Target, DNA polymerase III subunit beta from the TACK group: MFSEKLRKLSIPEEIIEALTQFTENLKKNFSDAEVYLFGSYARGTWLKDSDVDLIVVSKSFGGLSIGERARKVRPLAPKNIAFELLIYTPEEFQKLKGRSIVLSDASEYWIRLL

Starting antibody Fv, with the heavy chain (HC) and light chain (LC) each numbered sequentially: VH: EVQLVESGGGLIQPGGSLRLSCVVSGFDFNYNVFSWIRQAPGKGLEWVSVIQITGKTEYADSVKGRFTISRDSSQNTLYLQMNSLRAEDTAVYYCARGWNNFDAWGQGTLVTVSS VL: DIQMTQSPSPLSASVGDRVTITCQASQDISDYLNWYQQKPGKAPKLLIHDAEYLEAGVPSRFSGSGSGTDFTFTISSLQPEDIATYYCQQSGSDHWTFGGGTKVEIK

Here is the predicted structure of the unmutated complex.
């Protein structure tokens, strides 16, 4: 389980519980969903007010705009914790890993949650 | 101190082109999403475009095909290339941090499209 | 696109009055509605996100409520510095849209 790995990074239990619930909800709604934690929480450099940076990947987002994807995923996330969601299809994710400096750098340290 | 500073506005004839710039400081440019939002004189706010940290973009229907948002992380600068300008594009153009909500804004730069 | 209808516009009130502004969405946007304050000649400032959550540093006299299609923004006791135009903005669909604005004036 990713929860033990995140505790070793000293990530607050509140955040770990939120991520657990989020990934369970995603799996129920999108059976092929992948979720990656990146940014300060994944690097262990987080502060109290840090965003929780996440990538969500599923075939189900094909043909959908950024707003439509957010509408499907944001209801599954907590309201009181700042989740920053990047929402892609598998094809988009593969292309962006090769084109985006941010995703290329993140791929060296991100933590797969689902 | 979080700052977003727009420039490049001015007077242009219909059909012309302008490029707006937004220089960002006081926070990590690479890990933030940016939008352009405009306000016609005496009117309300209109979202124009967004660019994600990965470079993926989205545009309002009114500008799609004519405007291009881009970002340059080496200069901490957001751009809006505006082509085929029309009178209805006359507005103060703001750059802003965010896409679901806009929690930091620049001062705006005025674009006037008039013959 | 989702249309946002604000009322009233304009609004006149006295210092100390409770001020209420409403925003109605053309379709269900859950609680994905934000409120902004814009003073003359200035950029908008985010006050409330996701219907009810105050941004850091925003005075507690400002509040928001609602879900679905009907949303309310309240200033519990109007202060002179609250003269501004207030905008709602939805982020629950394809393209983000703003309400038409409510200019708040002191009598």
């Amino acid at each position: 389980m990713f929860s033990e790995k995140l505790r070793k990074l000293s990530i607050p239990e509140e955040i770990i519980e939120a991520l657990t619930q989020f990934t369970e909800n995603l799996k129920k709604n999108f059976s092929d969903a992948e979720v990656y934690l990146f940014g300060s929480y994944a690097r262990g450099t987080w502060l109290k007010d840090s965003d929780v940076d996440l990538i969500v990947v599923s075939k189900s987002f094909g043909g959908l705009s950024i707003g439509e994807r957010a509408r499907k995923v944001r209801p599954l996330a907590p309201k009181n914790i700042a989740f920053e969601l990047l929402i892609y299809t598998p094809e988009e994710f593969q292309k962006l890993k090769g084109r985006s400096i941010v995703l290329s750098d993140a791929s060296e340290y991100w933590i797969r949650l689902l | 101190e979080v700052q977003l500073v727009e420039s490049g506005g001015g007077l242009i004839q219909p059909g012309g082109s302008l490029r707006l710039s937004c220089v960002v400081s006081g926070f990590d440019f690479n890990y933030n999403v940016f939008s352009w939002i405009r306000q016609a004189p005496g009117k309300g706010l209109e979202w124009v475009s967004v660019i994600q940290i990965t470079g993926k973009t989205e545009y309002a229907d009114s500008v799609k095909g004519r405007f291009t948002i881009s970002r340059d992380s080496s200069q901490n600068t957001l751009y809006l290339q505006m082509n085929s300008l029309r009178a209805e594009d006359t507005a103060v153009y703001y750059c802003a941090r965010g896409w679901n909500n806009f929690d930091a804004w620049g001062q705006g730069t005025l674009v006037t499209v008039s013959s | 696109d989702i249309q946002m209808t604000q009322s009233p516009s304009p609004l006149s009130a006295s210092v100390g009055d409770r001020v209420t502004i409403t925003c109605q969405a053309s379709q269900d946007i859950s609680d994905y509605l934000n409120w902004y304050q814009q003073k003359p000649g200035k950029a908008p400032k985010l006050l409330i996100h996701d219907a009810e959550y105050l941004e850091a540093g925003v005075p507690s006299r400002f509040s928001g409520s609602g879900s679905g299609t009907d949303f309310t923004f309240t200033i519990s006791s109007l202060q002179p510095e609250d003269i501004a135009t207030y905008y709602c903005q939805q982020s629950g669909s394809d393209h983000w849209t703003f309400g038409g604005g409510t200019k708040v004036e002191i009598k």

All structures and outcomes here are computed, with binding judged from predicted interfaces rather than measured.

## Mutant 1: LC Tyr32Asn

LC Tyr32, in CDR-L1, lies against target Arg74. With Asn in its place, the mutant comes out behind the starting design in the prediction. No reliable binding arrangement emerges, so new contacts cannot be assigned. A small amide probably cannot replace the broad aromatic face offered to the arginine.

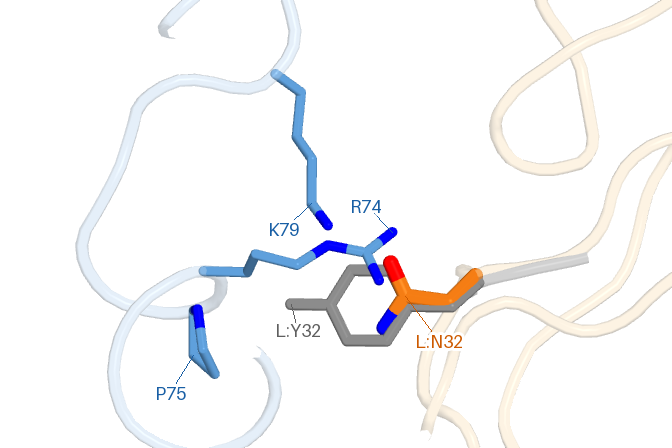
LC Tyr32Asn, overlaid on the parent's pose near target Arg74, Pro75 and Lys79, with the old side chain gray, the new one orange and target residues blue. Each close-up shows one of several predicted models, with close polar atoms joined by dashes; the discussion ignores those that don't recur across predictions.

## Mutant 2: HC Thr54Ile

HC Thr54, in CDR-H2, hydrogen-bonds to target Tyr88 and contacts that residue, Leu96 and Leu103. The Ile substitution comes out behind in the prediction, again with uncertain placement. Ile keeps the branched shape but lacks the hydroxyl, which may be the cost.

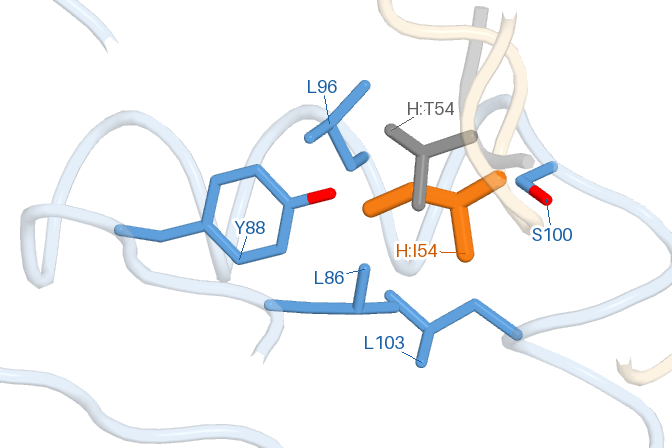
HC Thr54Ile beside target Tyr88, Leu96 and Leu103.

## Mutant 3: HC Asn101Arg

HC Asn101, in CDR-H3, has no persistent contact with the target. Changing it to Arg puts the mutant far ahead in the prediction, and it becomes the parent. The arginine only grazes target Ala82, too little to explain the gain. The effect may be indirect, since LC Tyr32 now also meets target Arg71 and LC Trp96 meets target Ile66.

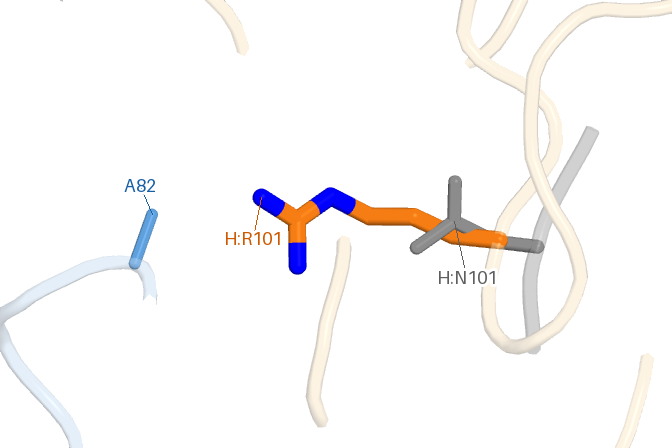
HC Asn101Arg near target Ala82.

## Mutant 4: HC Tyr31Phe/LC Trp96Phe

HC Tyr31, in CDR-H1, contacts target Phe38, Gly39, Arg43 and Val102 and hydrogen-bonds to Tyr109. LC Trp96, in CDR-L3, rests against target Ile66 and Gly67. The double mutant comes out far behind in the prediction and cannot be placed with confidence. Losing a hydroxyl and shrinking a ring could each contribute, but their effects are not separated here.

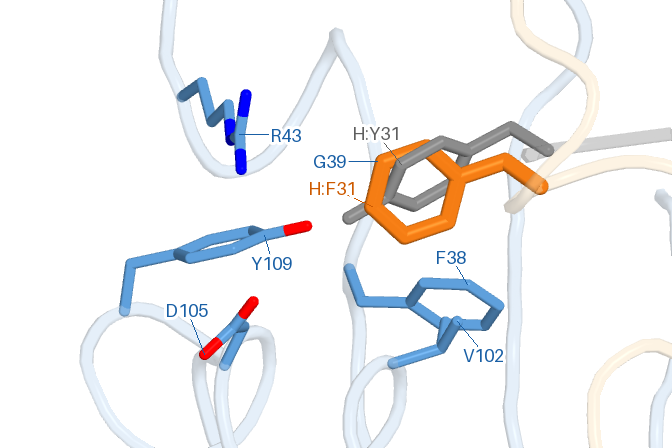
HC Tyr31Phe with target Phe38, Gly39, Arg43, Val102 and Tyr109.

## Mutant 5: HC Ile53Val

HC Ile53, in CDR-H2, touches a hydrophobic patch formed by target Phe38, Leu86 and Val102. Shortening it to Val leaves the prediction about level, and the parent stays. Val retains only the Leu86 contact, while LC Asp94 gains one with target Glu68. Reaching across the whole patch appears unnecessary.

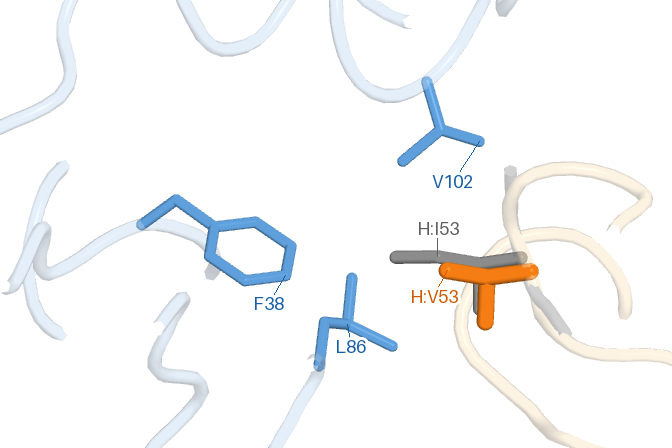
HC Ile53Val facing target Phe38, Leu86 and Val102.

## Mutant 6: HC Thr54Ile

This substitution recurs in the parent carrying HC Arg101, where HC Thr54 still hydrogen-bonds to target Tyr88 and touches Leu96 and Leu103. In the prediction it comes out far behind. Ile contacts the same residues and adds target Ser100, but the hydrogen bond is gone and LC Trp96 loses target Ile66. Both Ile mutants suggest that extra nonpolar bulk is a poor exchange for a small hydrogen-bonding side chain here.

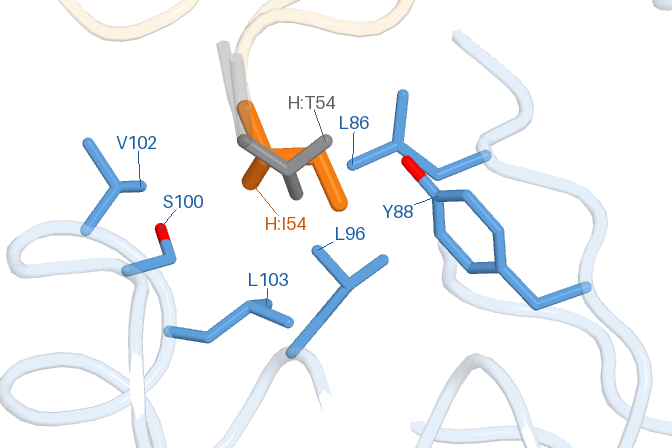
HC Thr54Ile among target Tyr88, Leu96, Ser100 and Leu103.

## Mutant 7: HC Lys56Ile/Asn100Val

HC Lys56, in CDR-H2, touches target Tyr88 and forms a salt bridge with Glu92, but also sits near the positively charged Arg69. HC Asn100, in CDR-H3, contacts target Arg74. The pair comes out ahead in the prediction and is carried forward. HC Ile56 lies against target Leu96, and HC Val100 keeps the Arg74 contact. Nonpolar packing and relief of repulsion may outweigh the lost salt bridge, though neither substitution can be credited alone.

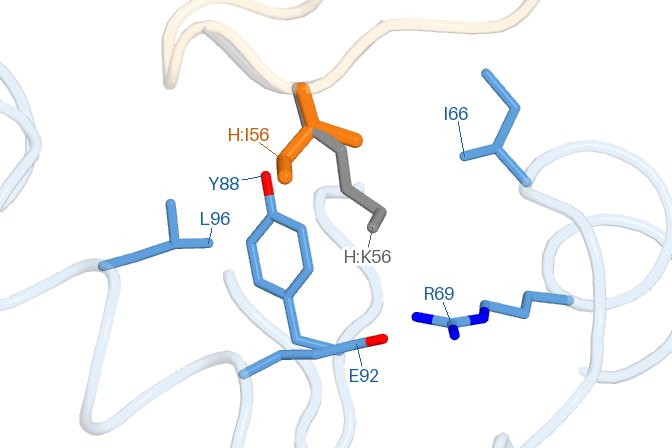
HC Lys56Ile near target Arg69, Tyr88, Glu92 and Leu96.

## Mutant 8: HC Tyr31Phe

HC Tyr31, now substituted alone, contacts target Phe38, Gly39 and Val102 and hydrogen-bonds to Tyr109. The prediction places the Phe mutant behind the parent. The ring keeps Phe38 and Val102 but loses Gly39 and the hydrogen bond. Elsewhere, HC Ile56 gains target Tyr88, and LC Asp28 loses its salt bridge to target Arg71. A wholly nonpolar side chain may suit this partly polar site less well.

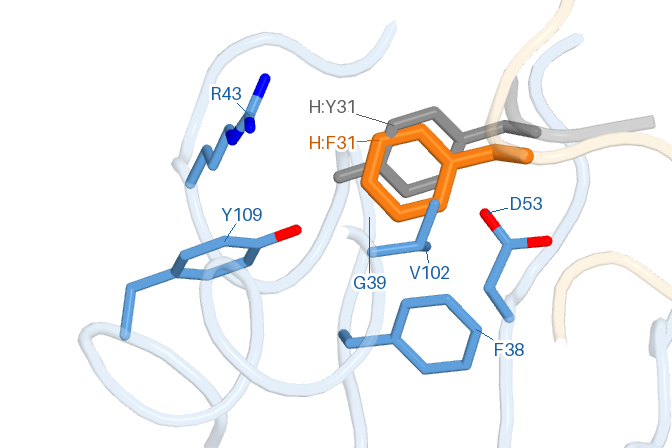
HC Tyr31Phe beside target Phe38, Gly39, Val102 and Tyr109.

## Mutant 9: HC Glu58Gln

HC Glu58, in CDR-H2, touches target Ile66 and hydrogen-bonds to its backbone. The neutral Gln comes out behind in the prediction. It only brushes Ile66, although HC Ile56 picks up target Tyr88. A carboxylate may be better suited than an amide to the backbone at the start of this target helix.

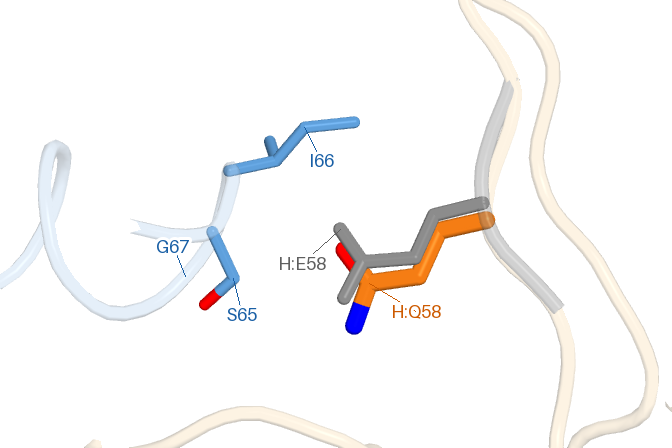
HC Glu58Gln next to target Ser65, Ile66 and Gly67.

## Mutant 10: HC Trp99Phe

HC Trp99, in CDR-H3, lies against target Ile66 and Ala70. With Phe here, the mutant falls behind in the prediction. The smaller ring keeps Ile66 but not Ala70. LC Trp96 gains target Gly67, while the salt bridge from LC Asp28 to target Arg71 disappears. Reduced coverage of the helix may matter in this parent, but so may the changes around it.

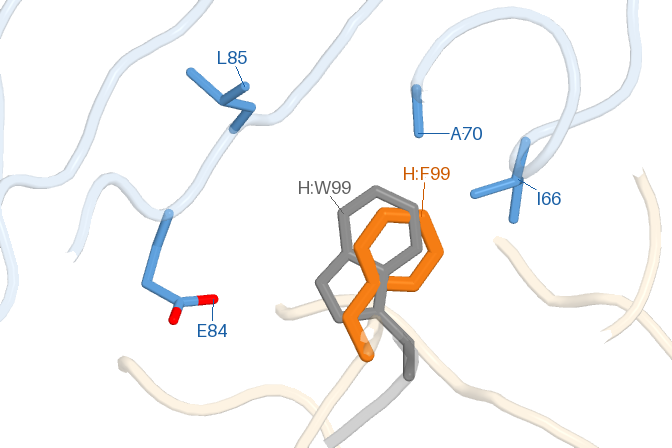
HC Trp99Phe against target Ile66 and Ala70.

## Mutant 11: HC Tyr31Arg/Glu58Lys

HC Tyr31 contacts target Phe38, Gly39 and Val102 and hydrogen-bonds to Tyr109, while HC Glu58 engages the backbone of target Ile66. Together, the substitutions come out far behind in the prediction. HC Arg31 touches target Gly39 and Ser40 and forms a salt bridge with Asp53, leaving the hydrophobic patch. HC Lys58 touches Ile66 without the hydrogen bond, and LC Asp28 loses target Arg71. The new salt bridge apparently fails to offset these losses, which cannot be pinned on either substitution.

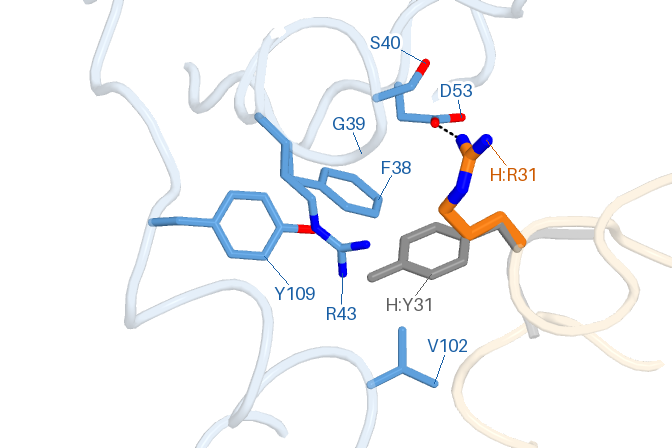
HC Tyr31Arg with target Phe38, Gly39, Ser40, Asp53 and Val102.

## Mutant 12: HC Tyr31Asn/LC Tyr32Phe

HC Tyr31 spans target Phe38, Gly39, Val102 and Tyr109, and LC Tyr32 lies against target Arg71 and Arg74. This mutant comes out roughly even with the parent in the prediction and is not kept. HC Asn31 makes only glancing contacts with target Phe38, Arg43, Asp53 and Val102, and HC Glu58 loses its backbone hydrogen bond. LC Phe32 retains both arginines and adds target Pro75, suggesting that the ring matters more than the hydroxyl there. Either a small polar residue is tolerated at HC 31, or the LC substitution masks its cost.

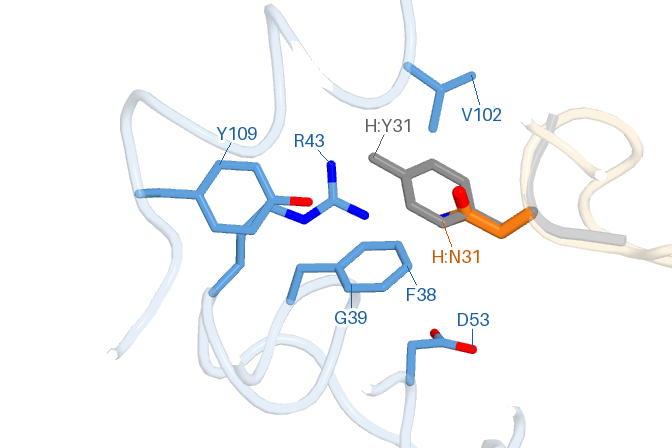
HC Tyr31Asn near target Phe38, Arg43, Asp53 and Val102.

## Mutant 13: LC Asp28Ile

LC Asp28, in CDR-L1, forms a salt bridge with target Arg71. Replacing it with Ile leaves the mutant behind in the prediction. Ile makes no lasting target contact, and LC Tyr32 also loses Arg71, although HC Ile56 gains target Tyr88. The acid probably helps hold the arginine against this loop.

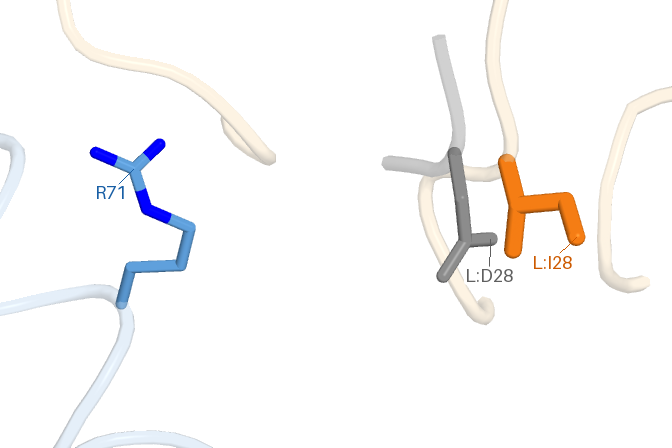
LC Asp28Ile near target Arg71.

## Mutant 14: HC Ile53Pro

HC Ile53 contacts target Phe38, Leu86 and Val102. The Pro mutant comes out ahead in the prediction and becomes the parent. Pro touches only Leu86, while HC Tyr31 gains target Arg43 and HC Glu58 loses its hydrogen bond to target Ile66. Val kept the same contact without a gain, so the advantage may come from proline restraining the CDR-H2 backbone.

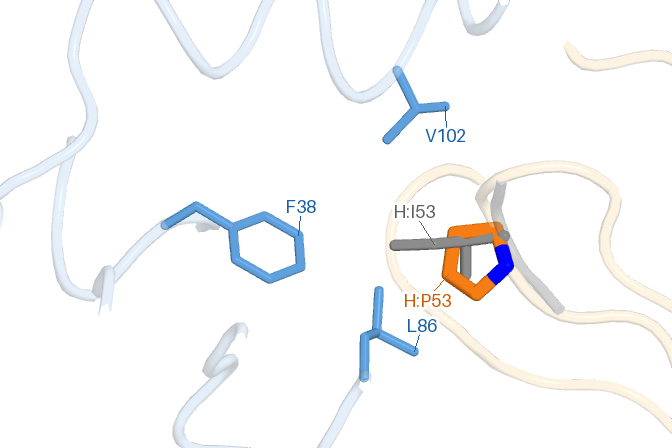
HC Ile53Pro facing target Phe38, Leu86 and Val102.

## Mutant 15: HC Trp99Arg

In this parent, HC Trp99 contacts target Ile66 and Ala70 and also hydrogen-bonds to Glu84. Arg comes out far behind in the prediction. It retains only Ile66 and forms no salt bridge with Glu84, and LC Trp96 loses Ile66. A flexible, charged side chain probably covers this nonpolar helix surface poorly.

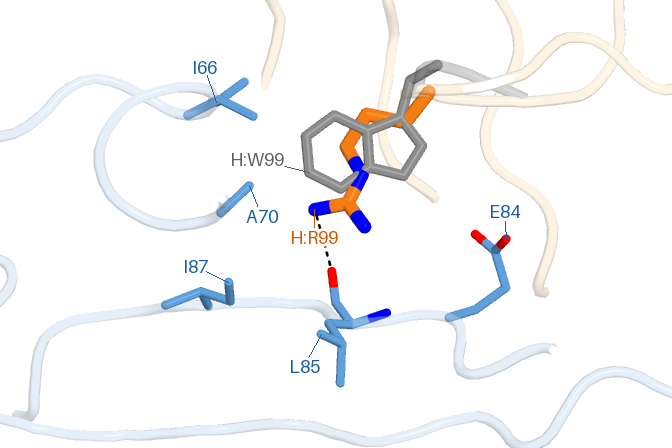
HC Trp99Arg near target Ile66, Ala70 and Glu84.

## Mutant 16: HC Trp99Phe

Phe again replaces HC Trp99, which touches target Ile66 and Ala70 and hydrogen-bonds to Glu84, now in the HC Pro53 background. The prediction is about level, and the parent is retained. Phe contacts target Ile66 and Gly67, while HC Gln52, Pro53 and Thr54 gain target Ile66, Val102 and Ser100, respectively. LC Trp96 loses Ile66, LC Asp94 loses a hydrogen bond to target Gly67, and HC Arg101 no longer sits close to target Arg74. These shifts may compensate for the smaller ring, whose cost appears to depend on the parent.

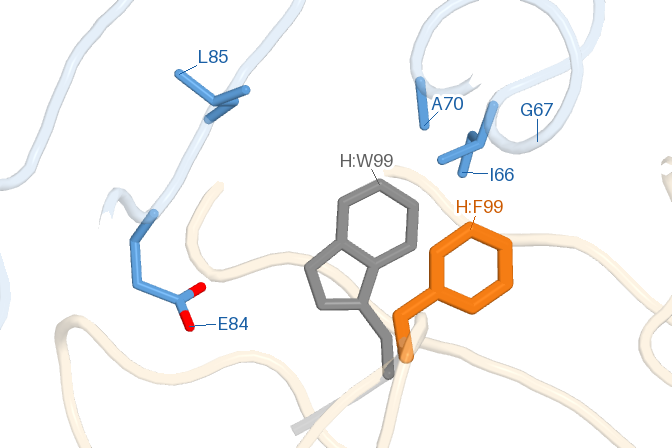
HC Trp99Phe with target Ile66, Gly67, Ala70 and Glu84.

## Final design

The best design is mutant 14, carrying HC Ile53Pro/Lys56Ile/Asn100Val/Asn101Arg with the LC unchanged. It comes out far ahead of the starting design in the prediction, with a confidently modelled interface.

Final sequence: VH: EVQLVESGGGLIQPGGSLRLSCVVSGFDFNYNVFSWIRQAPGKGLEWVSVIQPTGITEYADSVKGRFTISRDSSQNTLYLQMNSLRAEDTAVYYCARGWVRFDAWGQGTLVTVSS VL: DIQMTQSPSPLSASVGDRVTITCQASQDISDYLNWYQQKPGKAPKLLIHDAEYLEAGVPSRFSGSGSGTDFTFTISSLQPEDIATYYCQQSGSDHWTFGGGTKVEIK

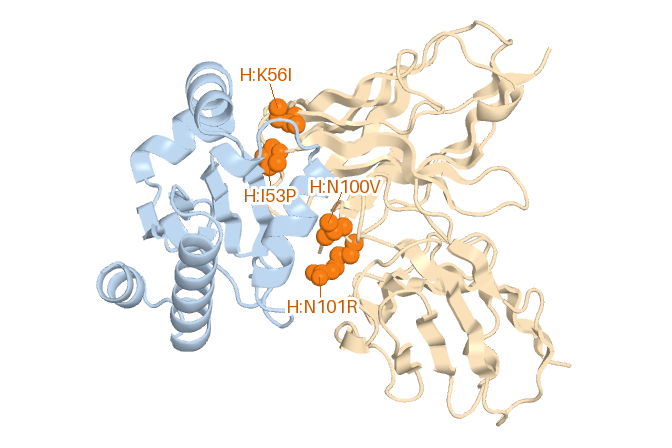
The final complex, with the target pale blue, the binder pale orange and the side chains that differ from the start as orange spheres.

## What the predictions favor

On the target surface formed by Phe38, Leu86, Tyr88, Leu96 and Val102, the predictions favor compact CDR-H2 side chains: Pro at HC 53, a hydrogen-bonding Thr at HC 54 and Ile at HC 56, the last tested only alongside HC Val100. Tyr at HC 31 adds packing and a hydrogen bond to target Tyr109, though Asn is tolerated in one combination.

Along the target helix bearing Ile66, Ala70, Arg71 and Arg74, they favor aromatic rings at HC 99 and LC 32, with LC Trp96 also covering Ile66. Trp is the safer choice at HC 99. Acidic LC Asp31 and Asp50 pair with target Lys79, and LC Asp50 also with Arg74, although neither acid is varied. Arg at HC 101 gives the largest predicted gain, which its direct contacts do not explain.

The predictions disfavor Ile at HC 54, Phe at HC 31, Arg at HC 99, Asn at LC 32 and the HC Arg31/Lys58 pair. They also favor keeping the acids at LC 28 and HC 58, even though the salt bridge and hydrogen bond these make in earlier parents do not persist in the final model.